Mutating a minibinder against a DUF1684 domain-containing protein

The target is a DUF1684 domain-containing protein from Flavobacteriaceae: MKMSYFLLLIFSVLSVSCDSGKKYHDGTPEEKAFKSHRERIESFQDKLNKEFNDSKLTPLLPEDFKNFKQLDFFPIDTSYALMAYFERTPNEKPFMMPTTTDRVVLEVQYGILHFTIDENKYSLAVYQNQELVKQEEYKDYLFLPFMDDTNGEETYGGGRYLDMRIPEKDSVLLDFNTAYNPYCVYNPKFSCPLVPERNYIPVRIPVGIKDFKTKD

The starting minibinder is: DEERRERRRRFRRMWRELFRLLFKIMRKRRSEESSGRSSGSSSPTEEAQRIARELPRILRKGDDDVNTFKEAERLLRRLDELVDEMKKEE

A model of the two together, with the target as the first chain:
């Protein structure tokens, strides 16, 4: 779990870092950003596959691990790597986010991401875990659980997750290509936060990870 | 073929509704427990928790099984009943 968060956070940080380093280096910064972005997604997918193939780290049940080769992803599509407007929501109060187990997660809606897909406007709330925020390495971590119109078809019926960090600007990269599954998809012993009702977007997001199915 | 496509559309709608209702029901239970209120076993929110625990396992079986479809319908009806029960407790 933590390796996936670290990898995704590196992608977010690298996007911000590109702003600080670009002026010295740039003849064609836009083209370099797209190539670097695609390579980052491939690296994310490779690292996730390595985690699942590692018997010490894998969330898979033993019987599934025995036959596992690689995760099933949609093709990478840069049109689902979006610049979103980040709206802070400081007046929201903490609440207990339910999970698939007895565990609850104290979360607060930290902000709302506003973005456009094919000229239609959508929004997704991002949440700050009130226990993780106490740890230095997670003090700026944000959790983005979401549902879209692929759920129950190509993707898990309970939705998917994205990780991000508190942005320093009002514009932030929202990259659905890094969407990943709740680990309870692989082993029901894992505790998975349920996606809040407001985080359903009525559009297909055909990038990121697909549902875990080993037959048909 | 048309019958299969329609069954899959209904199946997707049912799963989205199931998760929506589960979040709604269980958010209230967790809030009430945080405030120090306790309900006995088999309360509406405890039953919703048990359903939530089983959904990942059921979803792994896929959408082609008639029994899985019938189970989803039964769970959805049960969650609707739990919402009504929770309104009466208020």
């Amino acid at each position: 779990m933590k390796m996936s968060y670290f990898l995704l956070l590196i992608f977010s940080v690298l996007s911000v870092s590109c702003d600080s380093g670009k002026k010295y280096h740039d003849g064609t910064p836009e083209e370099k950003a797209f190539k670097s972005h695609r390579e980052r997604i491939e690296s994310f997918q490779d690292k996730l596959n390595k985690e699942f193939n590692d018997s010490k780290l894998t969330p898979l049940l033993p019987e599934d691990f025995k036959n596992f080769k690689q995760l099933d992803f949609f093709p990478i599509d840069t049109s689902y790597a979006l610049m979103a407007y980040f709206e802070r929501t400081p007046n929201e109060k903490p609440f207990m986010m339910p999970t698939t187990t007895d565990r609850v997660v104290l979360e607060v809606q930290y902000g709302i991401l506003h973005f456009t897909i094919d000229e239609n406007k959508y929004s997704l709330a991002v949440y700050q875990n009130q226990e993780l925020v106490k740890q230095e390495e997670y003090k700026d971590y944000l959790f983005l659980p979401f549902m879209d119109d692929t759920n129950g078809e190509e993707t898990y019926g309970g939705g998917r997750y994205l990780d991000m960090r508190i942005p320093e600007k009002d514009s932030v990269l929202l990259d659905f290509n890094t969407a990943y599954n709740p680990y309870c998809v692989y082993n029901p012993k894992f505790s998975c936060p349920l996606v809040p009702e407001r985080n359903y977007i009525p559009v297909r997001i055909p990038v990121g990870i697909k549902d875990f199915k080993t037959k048909d | 073929d048309e019958e299969r496509r329609e069954r899959r559309r209904r199946f997707r709608r049912m799963w989205r509704e199931l998760f929506r209702l589960l979040f709604k029901i269980m958010r209230k239970r967790r809030s009430e427990e945080s405030s120090g209120r306790s309900s006995g076993s088999s309360s509406p929110t405890e039953e919703a928790q048990r359903i939530a625990r089983e959904l990942p396992r059921i979803l792994r079986k896929g959408d082609d099984d008639v029994n899985t479809f019938k189970e989803a319908e039964r769970l959805l009806r049960r969650l609707d009943e739990l919402v009504d029960e929770m309104k009466k407790e208020e």

All structures and changes in binding described here come from prediction, not from measurement.

Round 1 makes the binder mutation Ala52→Gly, and the variant ranks about level with the starting design. Ala52, in the second helix, only grazes the target's Thr99 and Thr100, and glycine still brushes Thr100. The methyl group apparently contributes little. The starting design remains the template, the best design so far, on which the next round builds.

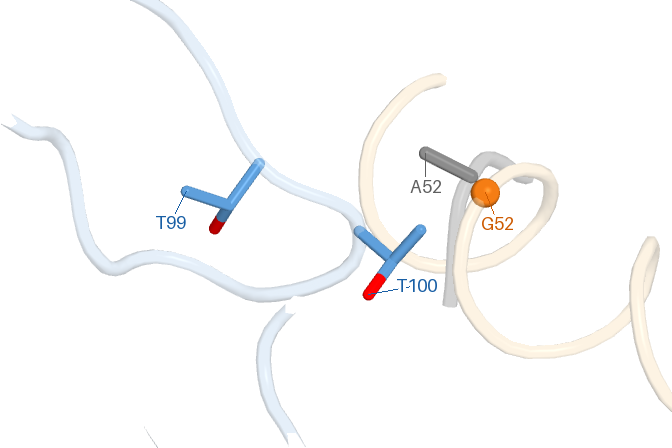
Ala52→Gly beside the target's Thr99 and Thr100, with the old side chain gray, the new one orange and target residues blue. Dashes in these pictures mark polar contacts in a single prediction; a bond that most other predictions lack is treated as absent in the text.

Round 2 combines Gln49→Asp, Ala52→Asp and Arg53→Glu, and the result ranks worse. In the template, Gln49 hydrogen-bonds to the backbone of the target's Thr100 and Thr101, while Arg53 forms a salt bridge with its Asp102. The variant has no reliable placement on the target. Added acids near Asp102 may be repelled, although no single mutation can be blamed.

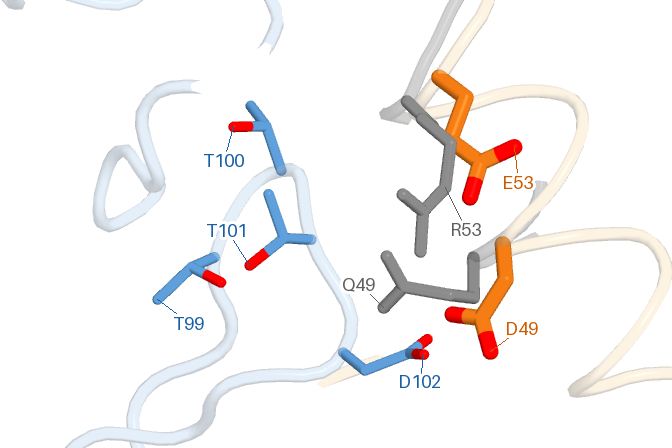
Gln49→Asp and Arg53→Glu laid onto the template's pose, near target residues Thr99 to Asp102.

Arg27→Asn, in round 3, leaves the rank essentially unchanged and is not kept. Arg27, in the first helix, lies against the target's Phe95, whereas the shorter asparagine only skims Phe95, Met96 and Pro98. That packing seems dispensable, as does the salt bridge from the binder's Arg53, which also disappears.

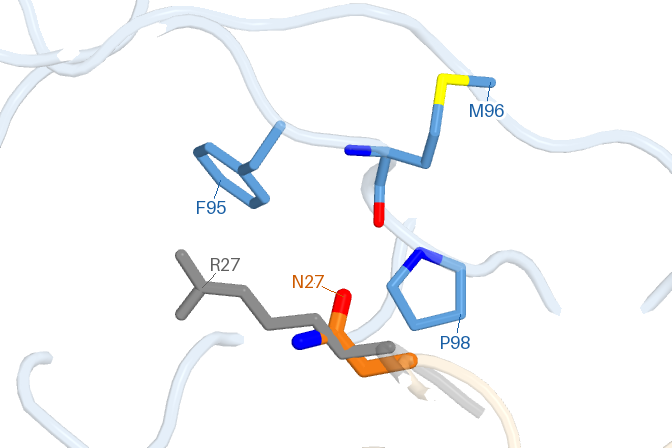
Arg27→Asn with the target's Phe95, Met96 and Pro98.

Round 4 introduces Arg12→Asp, Phe19→Asn and Phe23→Asn, which together are inferior by the score. Arg12 normally pairs with the target's Glu153. Phe19 rests on the target's Met147, Gly157, Gly158 and Leu194, and Phe23 on its Pro98, Leu194, Val195 and Pro196. No dependable pose emerges, plausibly because small polar amides cover this nonpolar surface poorly and aspartate turns a charge attraction into repulsion.

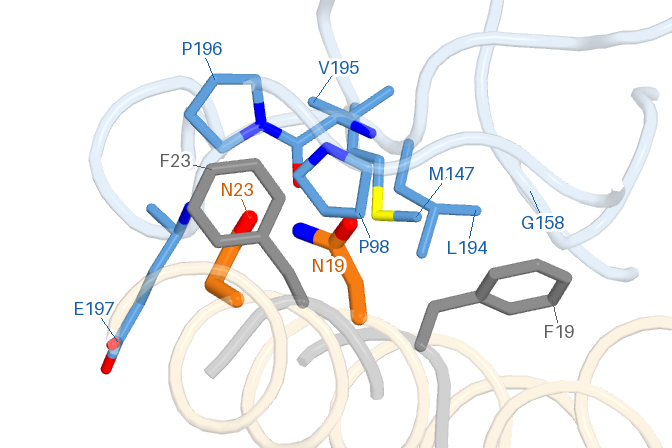
Phe19→Asn and Phe23→Asn laid onto the template's pose, with target residues including Pro98, Met147 and Leu194.

With Phe19→Leu, Gln49→Asn and Arg53→Tyr, the round 5 design ranks worse. Its position on the target is uncertain. Leucine is hydrophobic but lacks a flat ring to lay over the target's glycines, asparagine has less reach than glutamine, and tyrosine cannot form a salt bridge. Any of these could matter.

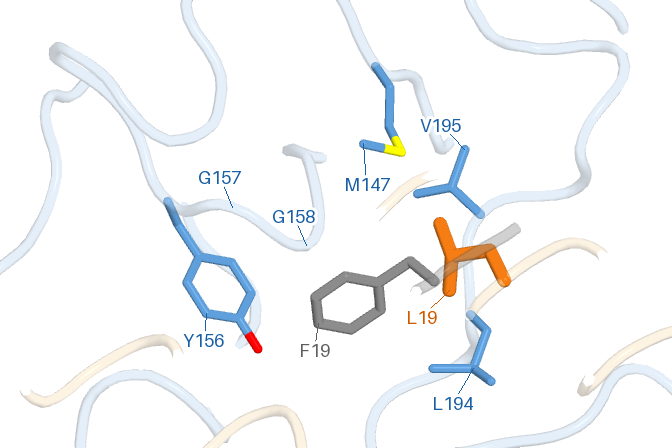
Phe19→Leu among target residues including Met147, Gly157, Gly158 and Leu194.

Round 6 joins Phe19→Leu to Ala52→Leu and Leu59→Val, and is inferior to the template. Again the model finds no trustworthy pose. Leu52 may crowd the target's threonine loop, and valine may fall short of the target's Tyr156, which Leu59 touches. Suspicion falls on Phe19→Leu, shared with the previous round, but it is not tested alone.

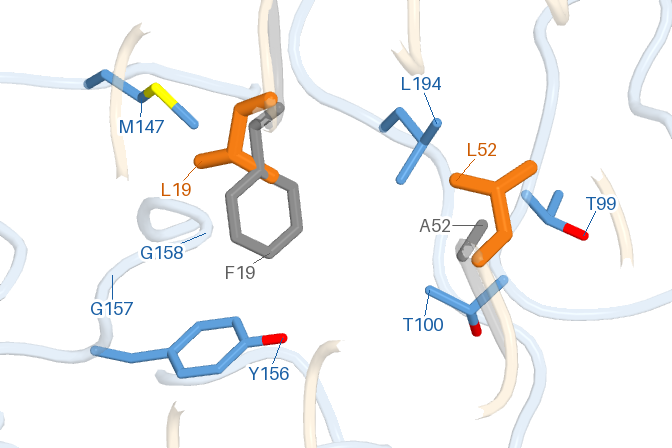
Phe19→Leu and Ala52→Leu laid onto the template's pose, with target residues including Thr99, Thr100, Gly157 and Leu194.

In round 7, Arg60→Phe ranks worse. Arg60, in the second helix, hydrogen-bonds to the backbone of the target's Tyr186, which a phenylalanine side chain cannot do. This mutation alone leaves the docking uncertain, suggesting that the site needs a flexible polar group.

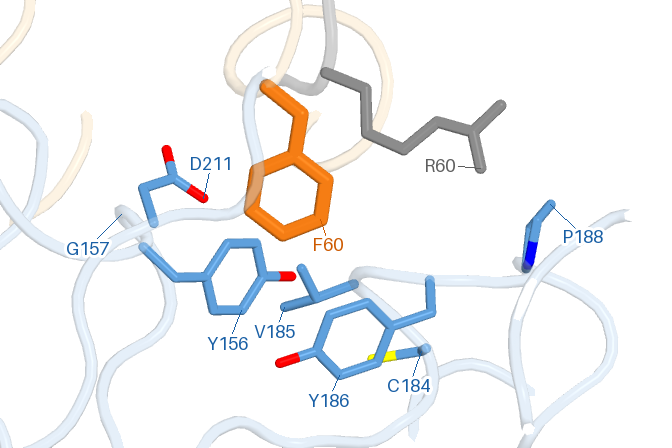
Arg60→Phe laid onto the template's pose, near target residues including Tyr156, Tyr186 and Asp211.

Round 8 tests Phe23→Tyr, which ranks better and becomes the template. Tyrosine keeps the ring's contacts with the target's Pro98, Leu194, Val195 and Pro196. Elsewhere, the binder's Gln49 gains contact with the target's Asp102, and its Arg30 leaves the target's Met96. No hydrogen bond to the target appears for the new hydroxyl, so the contacts do not explain the gain.

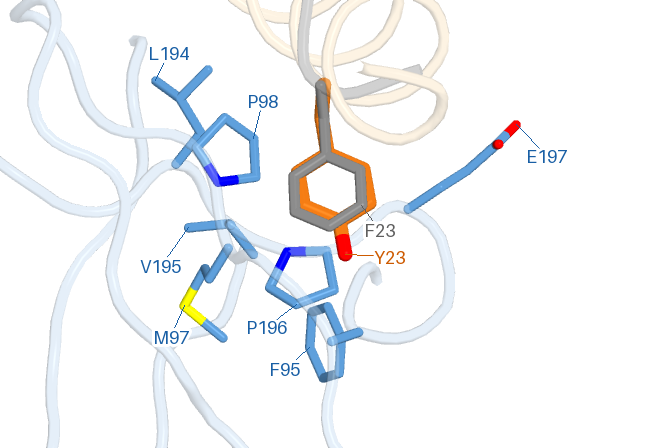
Phe23→Tyr with target residues including Pro98, Leu194, Val195 and Pro196.

Arg20→Phe, in round 9, is superior by the score and is carried forward. Arg20, in the first helix, forms a salt bridge with the target's Glu197. Phenylalanine gives that up but still lies against Glu197 and also reaches the target's Met147, Pro196 and Tyr200. Burying this largely nonpolar patch is probably worth more than an ion pair that competes with water.

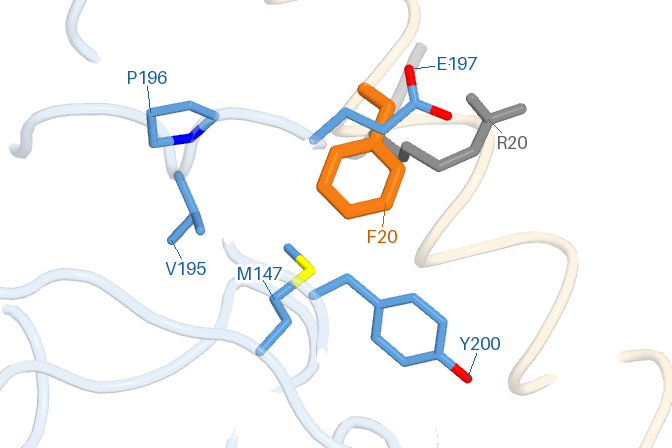
Arg20→Phe with the target's Met147, Pro196, Glu197 and Tyr200.

Round 10 makes Arg60→Tyr, and the design ranks far worse. In the current template, Arg60 pairs with the target's Asp64 and touches its Thr214. Tyrosine makes only glancing contact with the target's Tyr156 and Asp211. The binder shifts, and its Arg27, Arg53 and Pro56 lose contacts. Since both aromatic replacements fare poorly, arginine's charge and flexibility probably matter here.

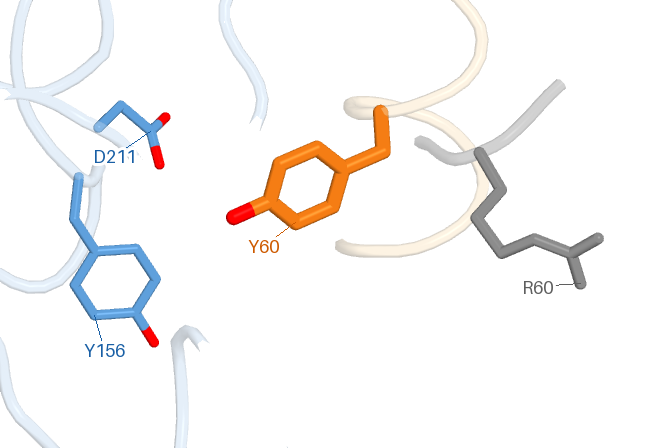
Arg60→Tyr near the target's Tyr156 and Asp211, with the old binder laid onto the new pose.

The round 11 variant, carrying Tyr23→Ile, Arg60→Thr and Lys61→Ser, is far inferior by the score. It cannot be placed with confidence. Lys61 has no lasting contact to lose, so the likelier causes are removal of the ring from the target's proline-rich patch and removal of the charge at position 60. Their shares cannot be separated.

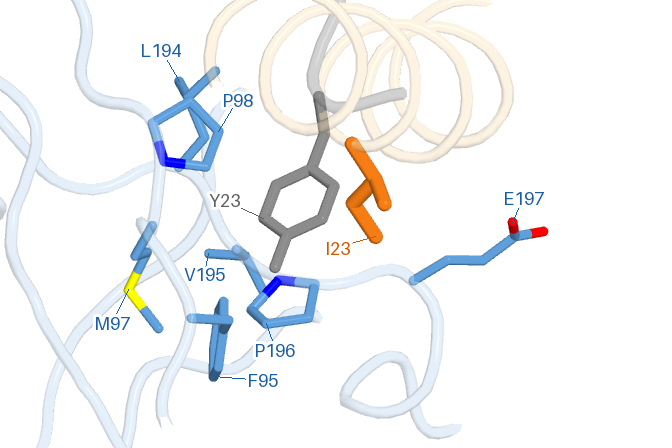
Tyr23→Ile laid onto the template's pose, with target residues including Pro98, Leu194 and Pro196.

Round 12 brings Glu6→Arg, Phe11→Asn and Met26→Gln, all in the first helix. The variant ranks better and replaces the template. Position 6 has no steady target contact before or after, and position 11 loses only a light touch on the target's Gly152. Met26 rests on the target's Pro98, whereas Gln26 meets its Leu194 and hydrogen-bonds to the backbone of its Thr99 and Thr101. The binder's Trp15 also settles against the target's Gly152 and Gly157, while Phe19 trades the target's Met147 for Tyr156. An amide satisfying exposed loop backbone is an attractive explanation, but the gain belongs to the set.

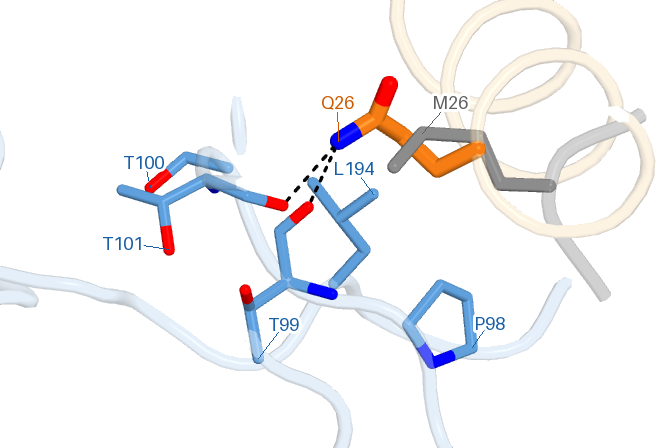
Met26→Gln with the target's Pro98, Thr99, Thr101 and Leu194.

In round 13, Glu33→Lys makes no appreciable difference to the rank and is dropped. Glu33 has no stable target contact, while lysine forms a salt bridge with the target's Asp102, as now does the binder's Arg29. However, Arg29 and Arg30 lose other contacts with that aspartate. The exchanges may cancel, or exposed charge pairs may simply add little.

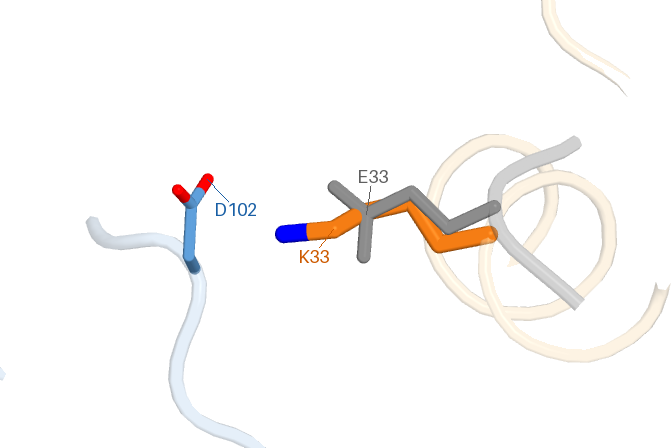
Glu33→Lys with the target's Asp102.

Round 14 applies Phe19→Arg, Phe20→His and Gln26→Ser, and the combination ranks far worse. The binder moves on the target. Arg19 leaves the target's Tyr156, Gly157 and Gly158 and hydrogen-bonds to the backbone of its Val195. His20 bonds to the target's Glu197 but lacks the contacts with its Met147 and Tyr200. Ser26 bonds to the backbone of the target's Met96 instead of the threonine loop. Each new residue finds a hydrogen bond, yet these apparently cannot make up for the lost aromatic packing and loop contacts.

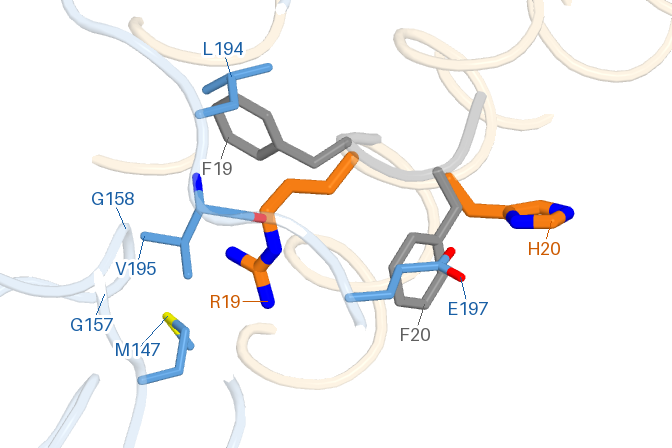
Phe19→Arg and Phe20→His with target residues including Met147, Gly157, Val195 and Glu197, the old binder laid onto the new pose.

Arg29→Lys, Pro56→Phe and Asp84→Glu, in round 15, give a design that is superior by the score and becomes the template. Lys29 gives up the arginine's hydrogen bonds to the backbone of the target's Thr101 and Asp102. Position 84, in the third helix, makes no persistent target contact in either form. Pro56 has none in the preceding template, but Phe56 packs against the target's Tyr156. This aromatic contact, along with removal of a proline from a helix, may account for the gain, though the mutation is not isolated.

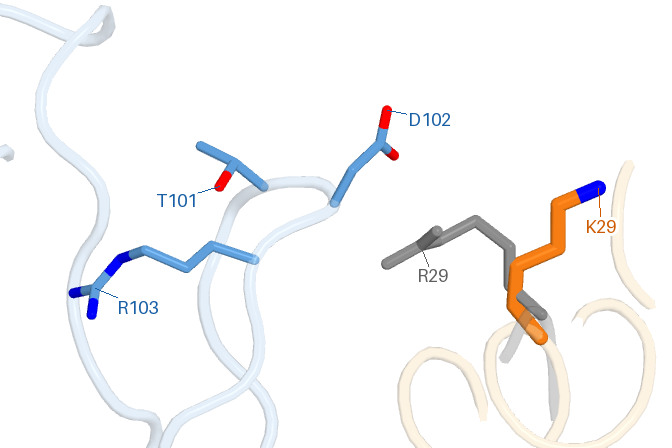
Arg29→Lys near the target's Thr101, Asp102 and Arg103.

Round 16 tries Glu33→Lys on this template, where it ranks about the same and is not adopted. Neither side chain holds a contact with the target, although the binder's Arg16 gains a hydrogen bond to the target's Tyr200. With or without a salt bridge, lysine here has little effect on predicted binding.

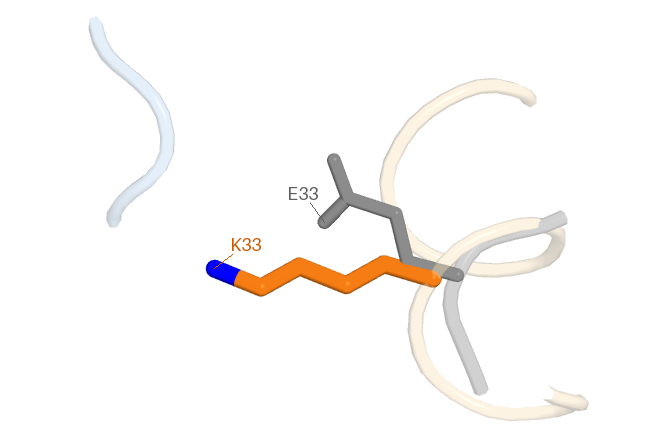
Glu33→Lys, with no target residue close enough to be drawn.

The best design overall comes from round 15. It ranks far better than the start and has a confidently predicted interface. It carries Glu6→Arg, Phe11→Asn, Arg20→Phe, Phe23→Tyr, Met26→Gln, Arg29→Lys, Pro56→Phe and Asp84→Glu.

Its sequence is: DEERRRRRRRNRRMWRELFFLLYKIQRKKRSEESSGRSSGSSSPTEEAQRIARELFRILRKGDDDVNTFKEAERLLRRLDELVEEMKKEE

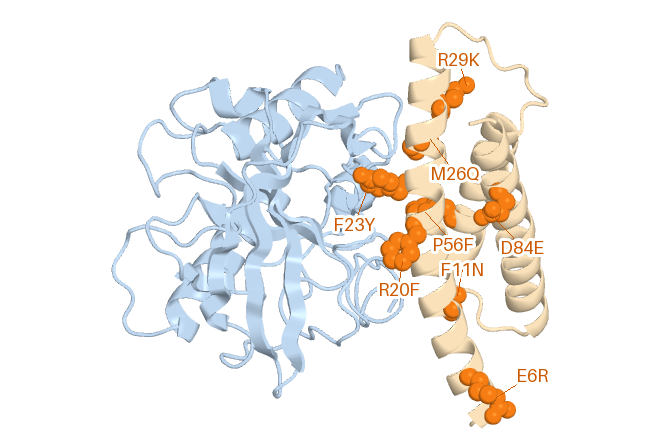
The final complex, with the target pale blue, the binder pale orange and side chains that differ from the start as orange spheres.

Against this target, the predictions favor an aromatic face on the binder's first helix. Trp15 and Phe19 cover the target's glycine-rich loops, Phe20 lies against its Glu197 and Tyr200, and Tyr23 covers its Pro98 and Leu194 to Pro196. Single mutations support the choices at positions 20 and 23. Glutamine at 26, bonding to the target's threonine loop, and phenylalanine at 56, against its Tyr156, are supported only as parts of combinations.

Around this core, the binder's Arg12, Arg16, Arg30 and Arg60 pair with the target's Glu153, Asp149, Asp102 and Asp211, respectively. Of these, only Arg60 is tested alone, and the predictions favor keeping it over an aromatic ring. They also disfavor combinations that remove the rings at 19, 20 or 23, or that place acids at 49, 52 and 53, near the target's Asp102. The substitutions tried alone at positions 27, 33 and 52 offer no clear predicted benefit.